# A nanobody at the surface of a bacterial DUF1330 protein

The nanobody covered a mixed surface on its target, a bacterial DUF1330 domain-containing protein. The site combined a helix bearing aromatic and polar side chains, methionines on a strand, and loops carrying both positive and negative charges.

Target sequence: MEAYFIISYDIVDFETFQNYPPAVLGILQQYGGELLVSDTDAVVIEGERKMMHAIIKFPSQEMAMECFNSEEYQAVRAFRVNSTKDNTVIMAKAFNPNA

Starting nanobody: QLQLVESGGGLVQAGGSLRLSCTASGRAVIMGWFRQGPGKEREFVARIRWSDGDTYYADSVKGRFTISRDNAKNTLYLQMNSLKSEDTAVYYCAALWYDPSTGGLLKSSWGKGTRVTVSS

This is the structural model for those sequences.
């Protein structure tokens, strides 16, 4: 069952933040992650938005959590956490209407 | 390479106003202002999303500073009102932009800064 990280945050330190995307992209791929959305210009239909909205697809919840908990990811997590605020990082499962 | 040039800094009395400008050499997705006061780390002031003008401010400047942009001139502004001595800093224009040479990764660019001094 595929799983998705659904992510949003504001970026407050542009210099530190720029290190995060190139450092994290290869790590996601090692765990089967696919970056589906990385959008700094998301359109508000209803509610409020952040500066960044991202969605990352993984083959399973287990692979997604292995990626997040990995030493490789945790080593670069500081680039995001120290450069952003109001982070949301949630994991959701793929919709399966026939299950 | 996105280049940013600030102007408008200077000496102003407390309670006064000043307007900073920053001209960009190309298209950014988000632009903003940061500042570094004497002996302090650089801190976020305000940012604006270029496409729709959506703004965000640090708590310390809300209600006193206004960020805006002029799409036709590729220029970012910061209107600073009710200035306090604590606002004394070098103000930096900054941008996040998609660098096509890296396959579209977000990169930051920074101006050289413009000095604002608020006298008591």
């Amino acid at each position: 069952m595929e799983a998705y990280f659904i992510i949003s945050y504001d970026i407050v330190d542009f210099e530190t933040f720029q290190n995060y995307p190139p450092a994290v992209l290869g790590i996601l791929q090692q765990y089967g992650g696919e970056l589906l959305v990385s959008d700094t210009d998301a359109v508000v239909i209803e509610g409020e938005r952040k500066m960044m909205h991202a969605i990352i697809k993984f083959p399973s919840q287990e692979m997604a959590m292995e990626c997040f908990n990995s030493e490789e990811y945790q080593a670069v997590r500081a680039f995001r956490v120290n450069s952003t605020k109001d982070n949301t990082v949630i994991m959701a499962k793929a919709f399966n209407p026939n299950a | 390479q996105l280049q940013l040039v600030e102007s408008g800094g200077g000496l102003v009395q407390a309670g006064g106003s000043l307007r900073l400008s920053c001209t960009a050499s190309g298209r950014a997705v988000i632009m903003g202002w940061f500042r570094q006061g004497p002996g302090k780390e650089r801190e976020f002031v305000a940012r604006i999303r270029w496409s729709d003008g959506d703004t965000y401010y640090a708590d310390s400047v809300k209600g006193r500073f206004t960020i805006s942009r002029d799409n036709a001139k590729n220029t970012l502004y910061l209107q600073m009102n009710s200035l306090k001595s604590e606002d004394t800093a070098v103000y930096y224009c900054a941008a996040l932009w998609y660098d096509p040479s890296t396959g579209g990764l977000l990169k930051s660019s920074w101006g050289k800064g413009t000095r604002v001094t608020v006298s008591s």

Nothing was measured in a lab: structures and outcomes alike were computed predictions. Residues are numbered sequentially along each chain, without an antibody numbering scheme. Each variant was made from the running best and compared with it.

## CDR3, between the helix and a strand

The first edit was Tyr98 to Arg in the binder's CDR3 loop, where the tyrosine hydrogen-bonded to target Thr40. Grafting it onto the starting design improved the predicted grip. Arg98 bonded to the backbone and side chain of target Ser38, probably helped by its reach and hydrogen-bond donors, while binder Leu106 settled against target Phe17. This became the running best.

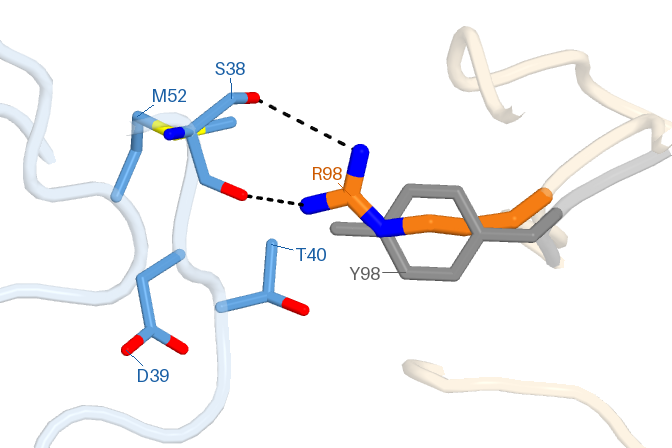
Tyr98 to Arg, with the old side chain gray, the new one orange, and target Ser38, Asp39, Thr40 and Met52 blue. Only one of the repeated predictions is pictured each time, with dashes for its possible hydrogen bonds; the text counts only contacts that most of the models share.

Leu106 to Gly removed the binder side chain resting on target Phe17. With this edit, predicted binding appeared greatly diminished. Glycine only grazed target Gln18, binder Leu105 left target Pro21 and Pro22, and binder Arg98 lost its backbone partner. Lost nonpolar surface and added flexibility may both have unsettled the loop.

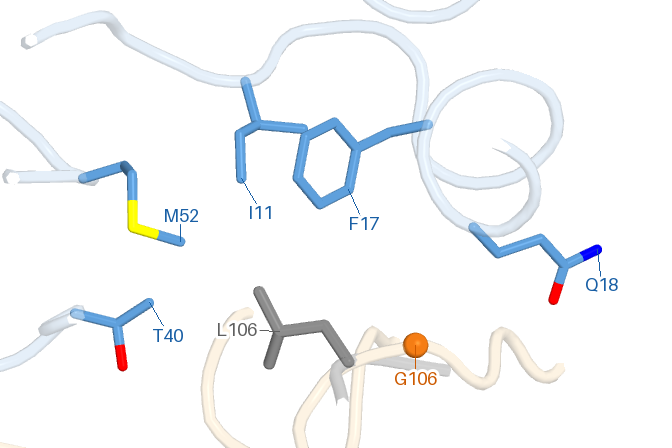
Leu106 to Gly, with target Phe17, Gln18 and Met52.

Arg98 to Asn replaced the binder residue bonded to target Ser38. The model suggested that this hindered recognition. Asparagine, probably too short to span the gap, found no lasting partner, and binder Arg49 lost its bond to the backbone of target Thr40.

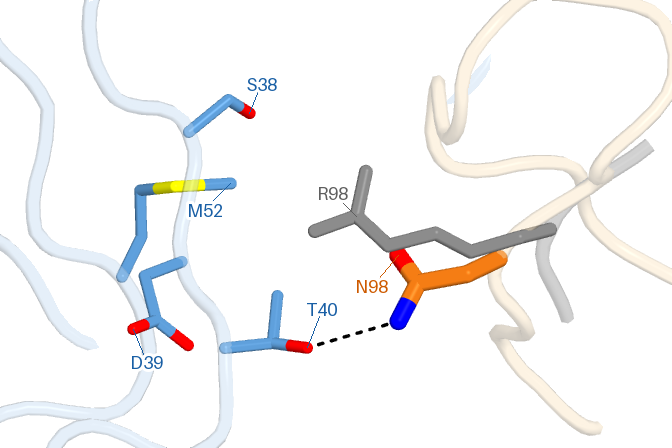
Arg98 to Asn, with target Ser38 and Thr40.

Ala94 to Trp changed the base of CDR3, where alanine lay against target Phe14. The computed consequence for complex formation was a large loss. The nanobody could not be placed reliably, leaving no contacts to interpret, but a space suited to a methyl group may have had no room for an indole.

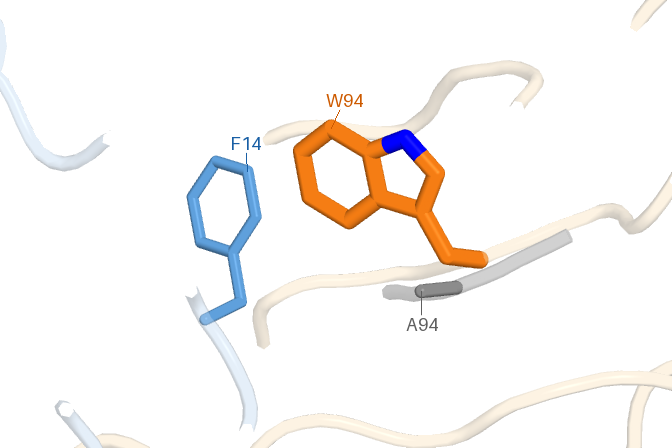
Ala94 to Trp, with target Phe14.

Arg98 to His put a ring in place of the binder's link to target Ser38. The model reported impaired binding. Histidine merely brushed target Thr40, whose backbone again lost its bond from binder Arg49. Like asparagine, it probably lacked arginine's reach.

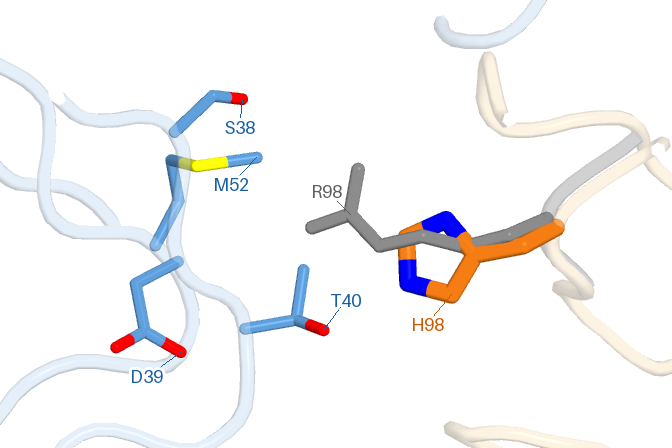
Arg98 to His, with target Ser38 and Thr40.

## CDR1 and the target's Thr40 loop

Val29 to Phe enlarged a CDR1 residue that had only light contact with target Thr40. The expected effect was weaker binding. The ring did lie against that threonine, so the contacts did not explain the decline.

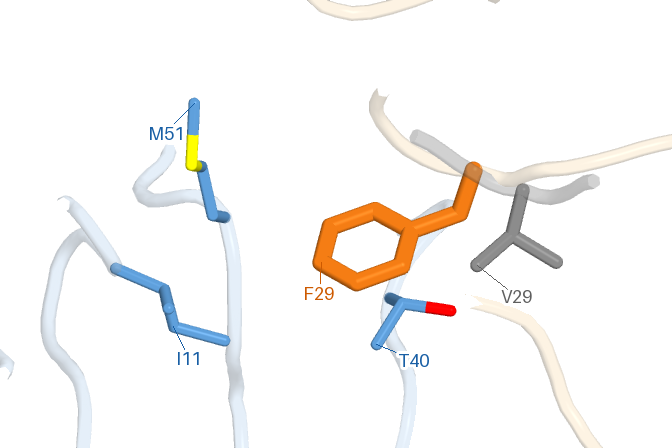
Val29 to Phe, with target Ile11, Thr40 and Met51.

Val29 to His placed a polar ring at the same binder position beside target Thr40. Adding it to the running best left the modelled grip about the same. Histidine hydrogen-bonded to target Thr40 and Asp41, but such bonds may only have repaid the cost of displacing water. Valine stayed.

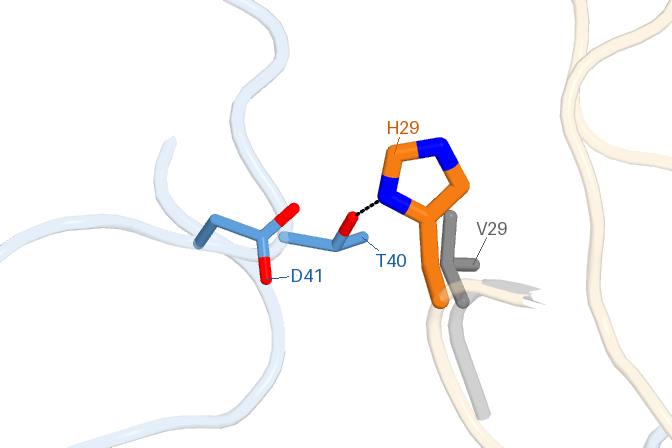
Val29 to His, with target Thr40 and Asp41.

## Along the two sides of CDR3

Leu96 to Asp introduced a charge where the binder's leucine nestled against target Ile11 and Phe14. In its presence, predicted binding appeared sharply reduced. No trustworthy arrangement of the complex emerged. Burying a carboxylate against nonpolar side chains was probably too costly.

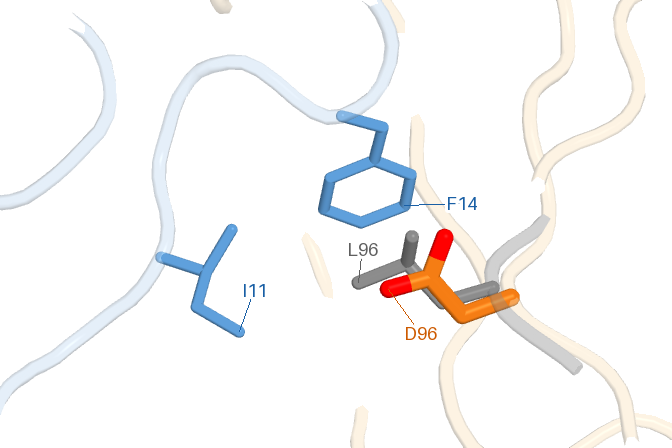
Leu96 to Asp, overlaid on the earlier design's pose, with target Ile11 and Phe14.

Ser108 to Lys replaced a binder serine that touched target Phe14 and hydrogen-bonded to target Gln18. The model suggested that this severely hindered recognition. The binder's placement became uncertain, perhaps because a long, charged side chain was poorly accommodated beside the aromatic ring.

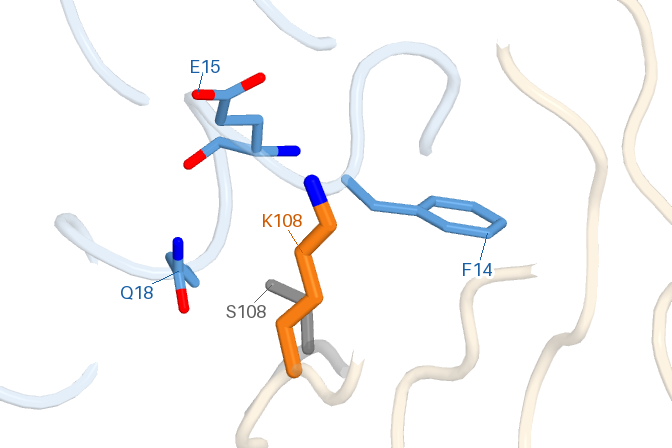
Ser108 to Lys, with target Phe14, Glu15 and Gln18.

Arg98 to Gln exchanged the binder's partner for target Ser38 for a neutral amide. For complex formation, the predicted result was a loss. Glutamine only skimmed target Thr40, and binder Arg49 again lost its backbone bond there. All the replacements for arginine had given up the serine contact, suggesting that its length and guanidinium group mattered.

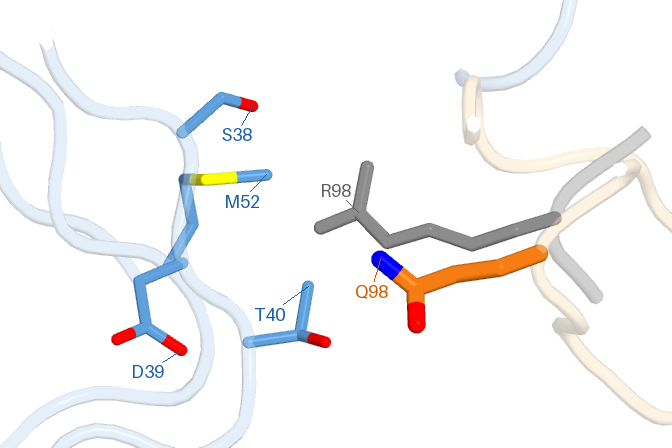
Arg98 to Gln, with target Ser38 and Thr40.

## CDR2 and the target's charged loops

Asp54 to Ser removed a CDR2 carboxylate that formed a salt bridge with target Arg49. The model returned essentially unaltered binding. Serine made no persistent contact, so the bridge probably contributed little, perhaps because binder Asp52 paired with the same arginine. The edit was not kept.

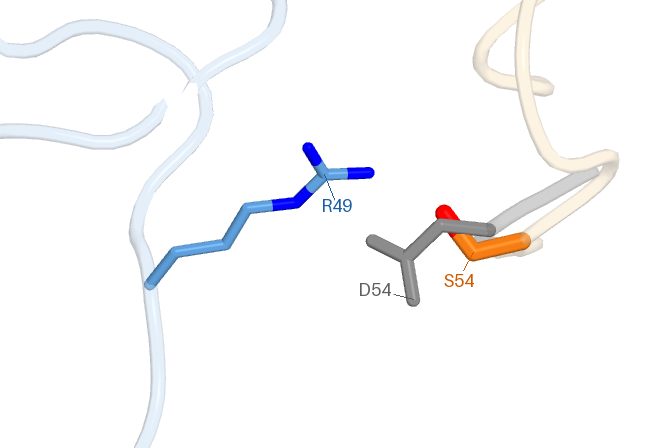
Asp54 to Ser, with target Arg49.

Asp52 to Tyr replaced that other binder partner of target Arg49. The expected effect was stronger binding. Tyrosine lay against target Asp41 and Arg49 and hydrogen-bonded to the backbone of target Asp41 and Ala42. A broad, neutral side chain plausibly suited this patch of mixed charge better than a carboxylate did. Tyr52 joined Arg98 in the running best.

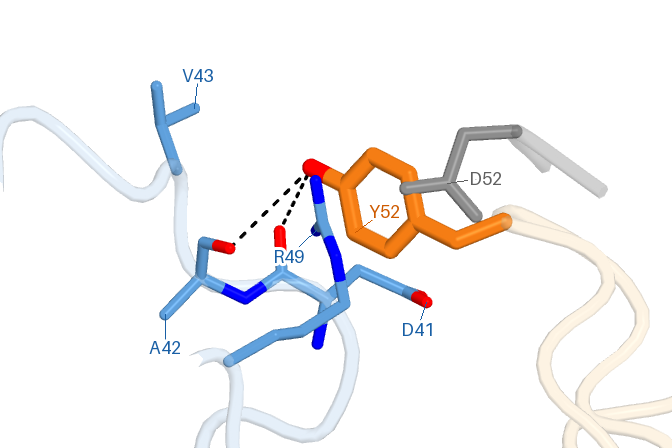
Asp52 to Tyr, with target Asp41, Ala42 and Arg49.

## Around the target's Phe14

Ser108 to Phe altered the CDR3 serine bonded to target Gln18. Grafting it onto the running best tightened the predicted grip. The ring spread over target Phe14, Glu15 and Gln18, although binder Leu96 drew away from target Ile11 and binder Leu106 from target Phe17. Given lysine's result here, aromatic surface probably mattered more than size alone. Phe108 was carried forward.

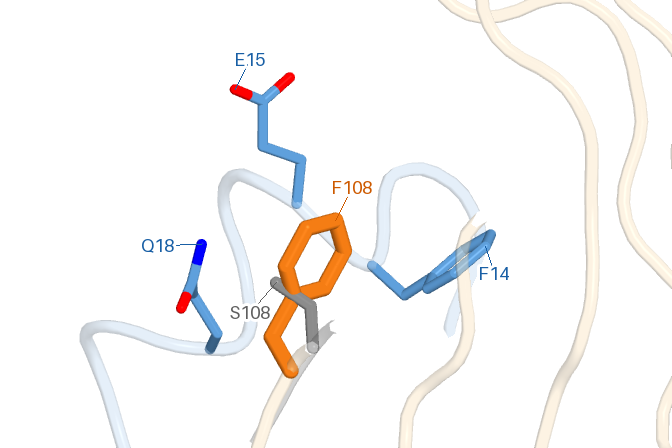
Ser108 to Phe, with target Phe14, Glu15 and Gln18.

Met31 to Tyr changed a residue at the end of CDR1 that scarcely reached target Phe14. With tyrosine present, modelled binding appeared unaffected. The new ring made equally faint contact, suggesting that the position was poorly placed to add packing. Methionine was retained.

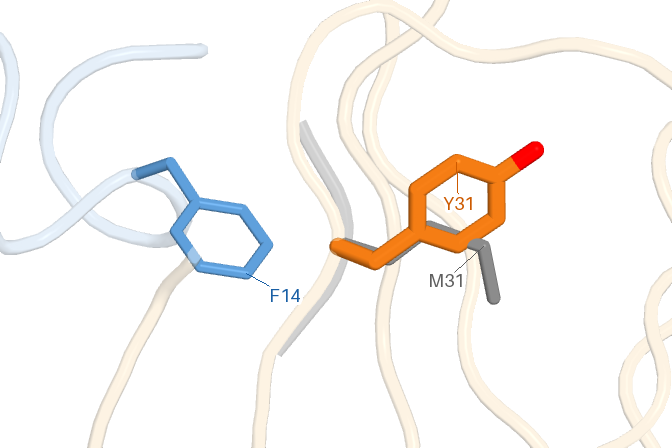
Met31 to Tyr, with target Phe14.

## Either side of the target's Thr40 loop

Binder Arg49 to Tyr replaced a CDR2 arginine that bonded to the backbone of target Thr40 and leaned on target Met51 and the target's own Arg49. The model suggested little effect on recognition. Tyrosine kept the backbone bond and methionine contact and removed the pairing of like charges, but binder Tyr52 lost hold of target Asp41. These changes may have cancelled out, and arginine stayed.

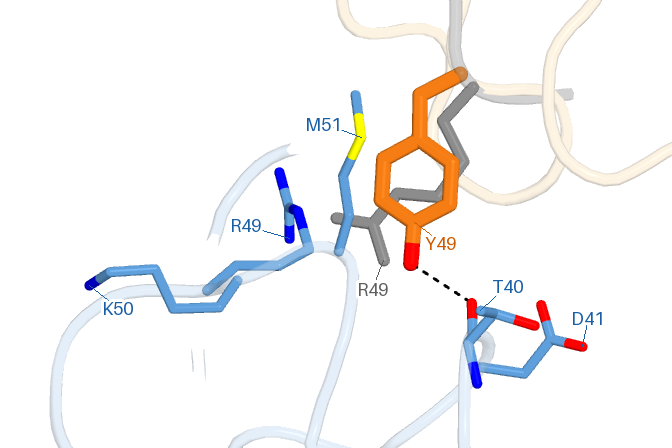
Binder Arg49 to Tyr, with target Thr40, Arg49 and Met51.

Tyr52 to Asp restored the binder's original residue where tyrosine covered target Asp41 and Arg49. The computed consequence was poorer complex formation. Aspartate held no stable contact, not even its former salt bridge, and binder Arg49 lost its bond to target Thr40. This supported the inference that the ring suited the patch, and Tyr52 remained.

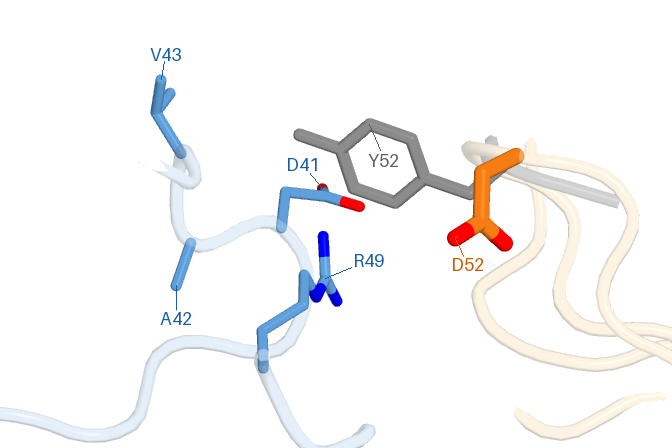
Tyr52 to Asp, with target Asp41, Ala42 and Arg49.

Leu106 to Phe enlarged a CDR3 residue that by then only brushed target Phe17 and Met52. The model reported improved binding. Phenylalanine fitted against target Phe17, Pro21, Thr40 and Met52, apparently filling a largely nonpolar hollow that leucine had occupied loosely and glycine had left empty. The edit was kept.

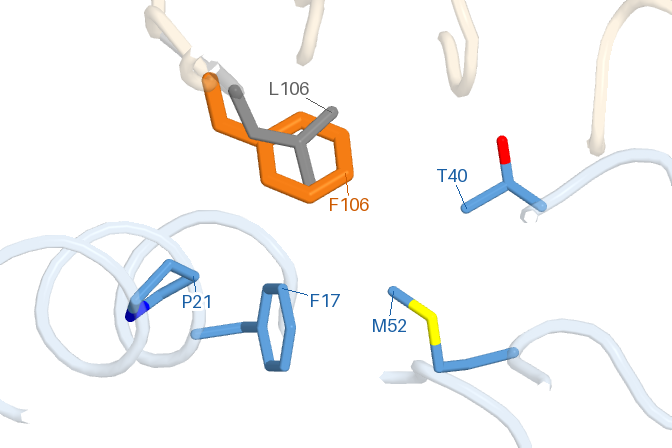
Leu106 to Phe, with target Phe17, Pro21, Thr40 and Met52.

## The interface as a whole

The best design overall combined Tyr98 to Arg, Asp52 to Tyr, Ser108 to Phe and Leu106 to Phe. Its predicted binding was far better than that of the starting nanobody, and its interface was modelled with confidence.

Final nanobody: QLQLVESGGGLVQAGGSLRLSCTASGRAVIMGWFRQGPGKEREFVARIRWSYGDTYYADSVKGRFTISRDNAKNTLYLQMNSLKSEDTAVYYCAALWRDPSTGGLFKFSWGKGTRVTVSS

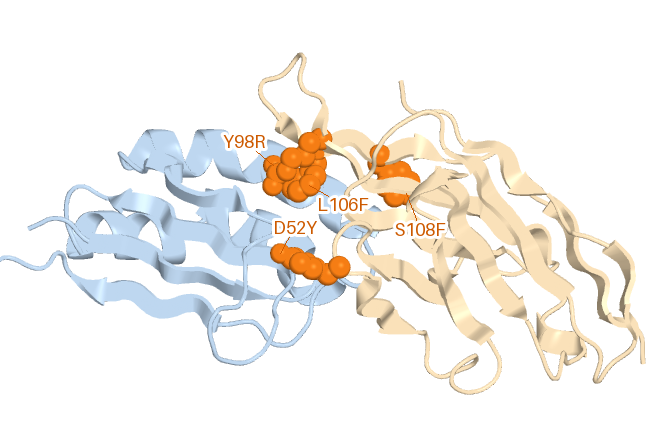
The final complex, with the target pale blue, the binder pale orange, and side chains that differ from the start as orange spheres.

The predictions favored nonpolar cover for the target's helix. On the binder, that meant a small Ala94 and a hydrophobic Leu96 against target Phe14, an aromatic ring at position 108 alongside them, and another at 106 between target Phe17 and Met52. Along the polar part of the site, they favored binder Arg98 reaching target Ser38 and binder Tyr52 lying across target Asp41 and Arg49. Binder position 49 could bond to the backbone of target Thr40 as either arginine or tyrosine.

The predictions argued most strongly against bulk at binder position 94, aspartate at 96, glycine at 106 and lysine at 108. They also disfavored shorter polar residues at 98, aspartate at 52 and phenylalanine at 29. Extra hydrogen bonds at 29 and a salt bridge at 54 made little predicted difference, so a contact's value depended on where it met this target.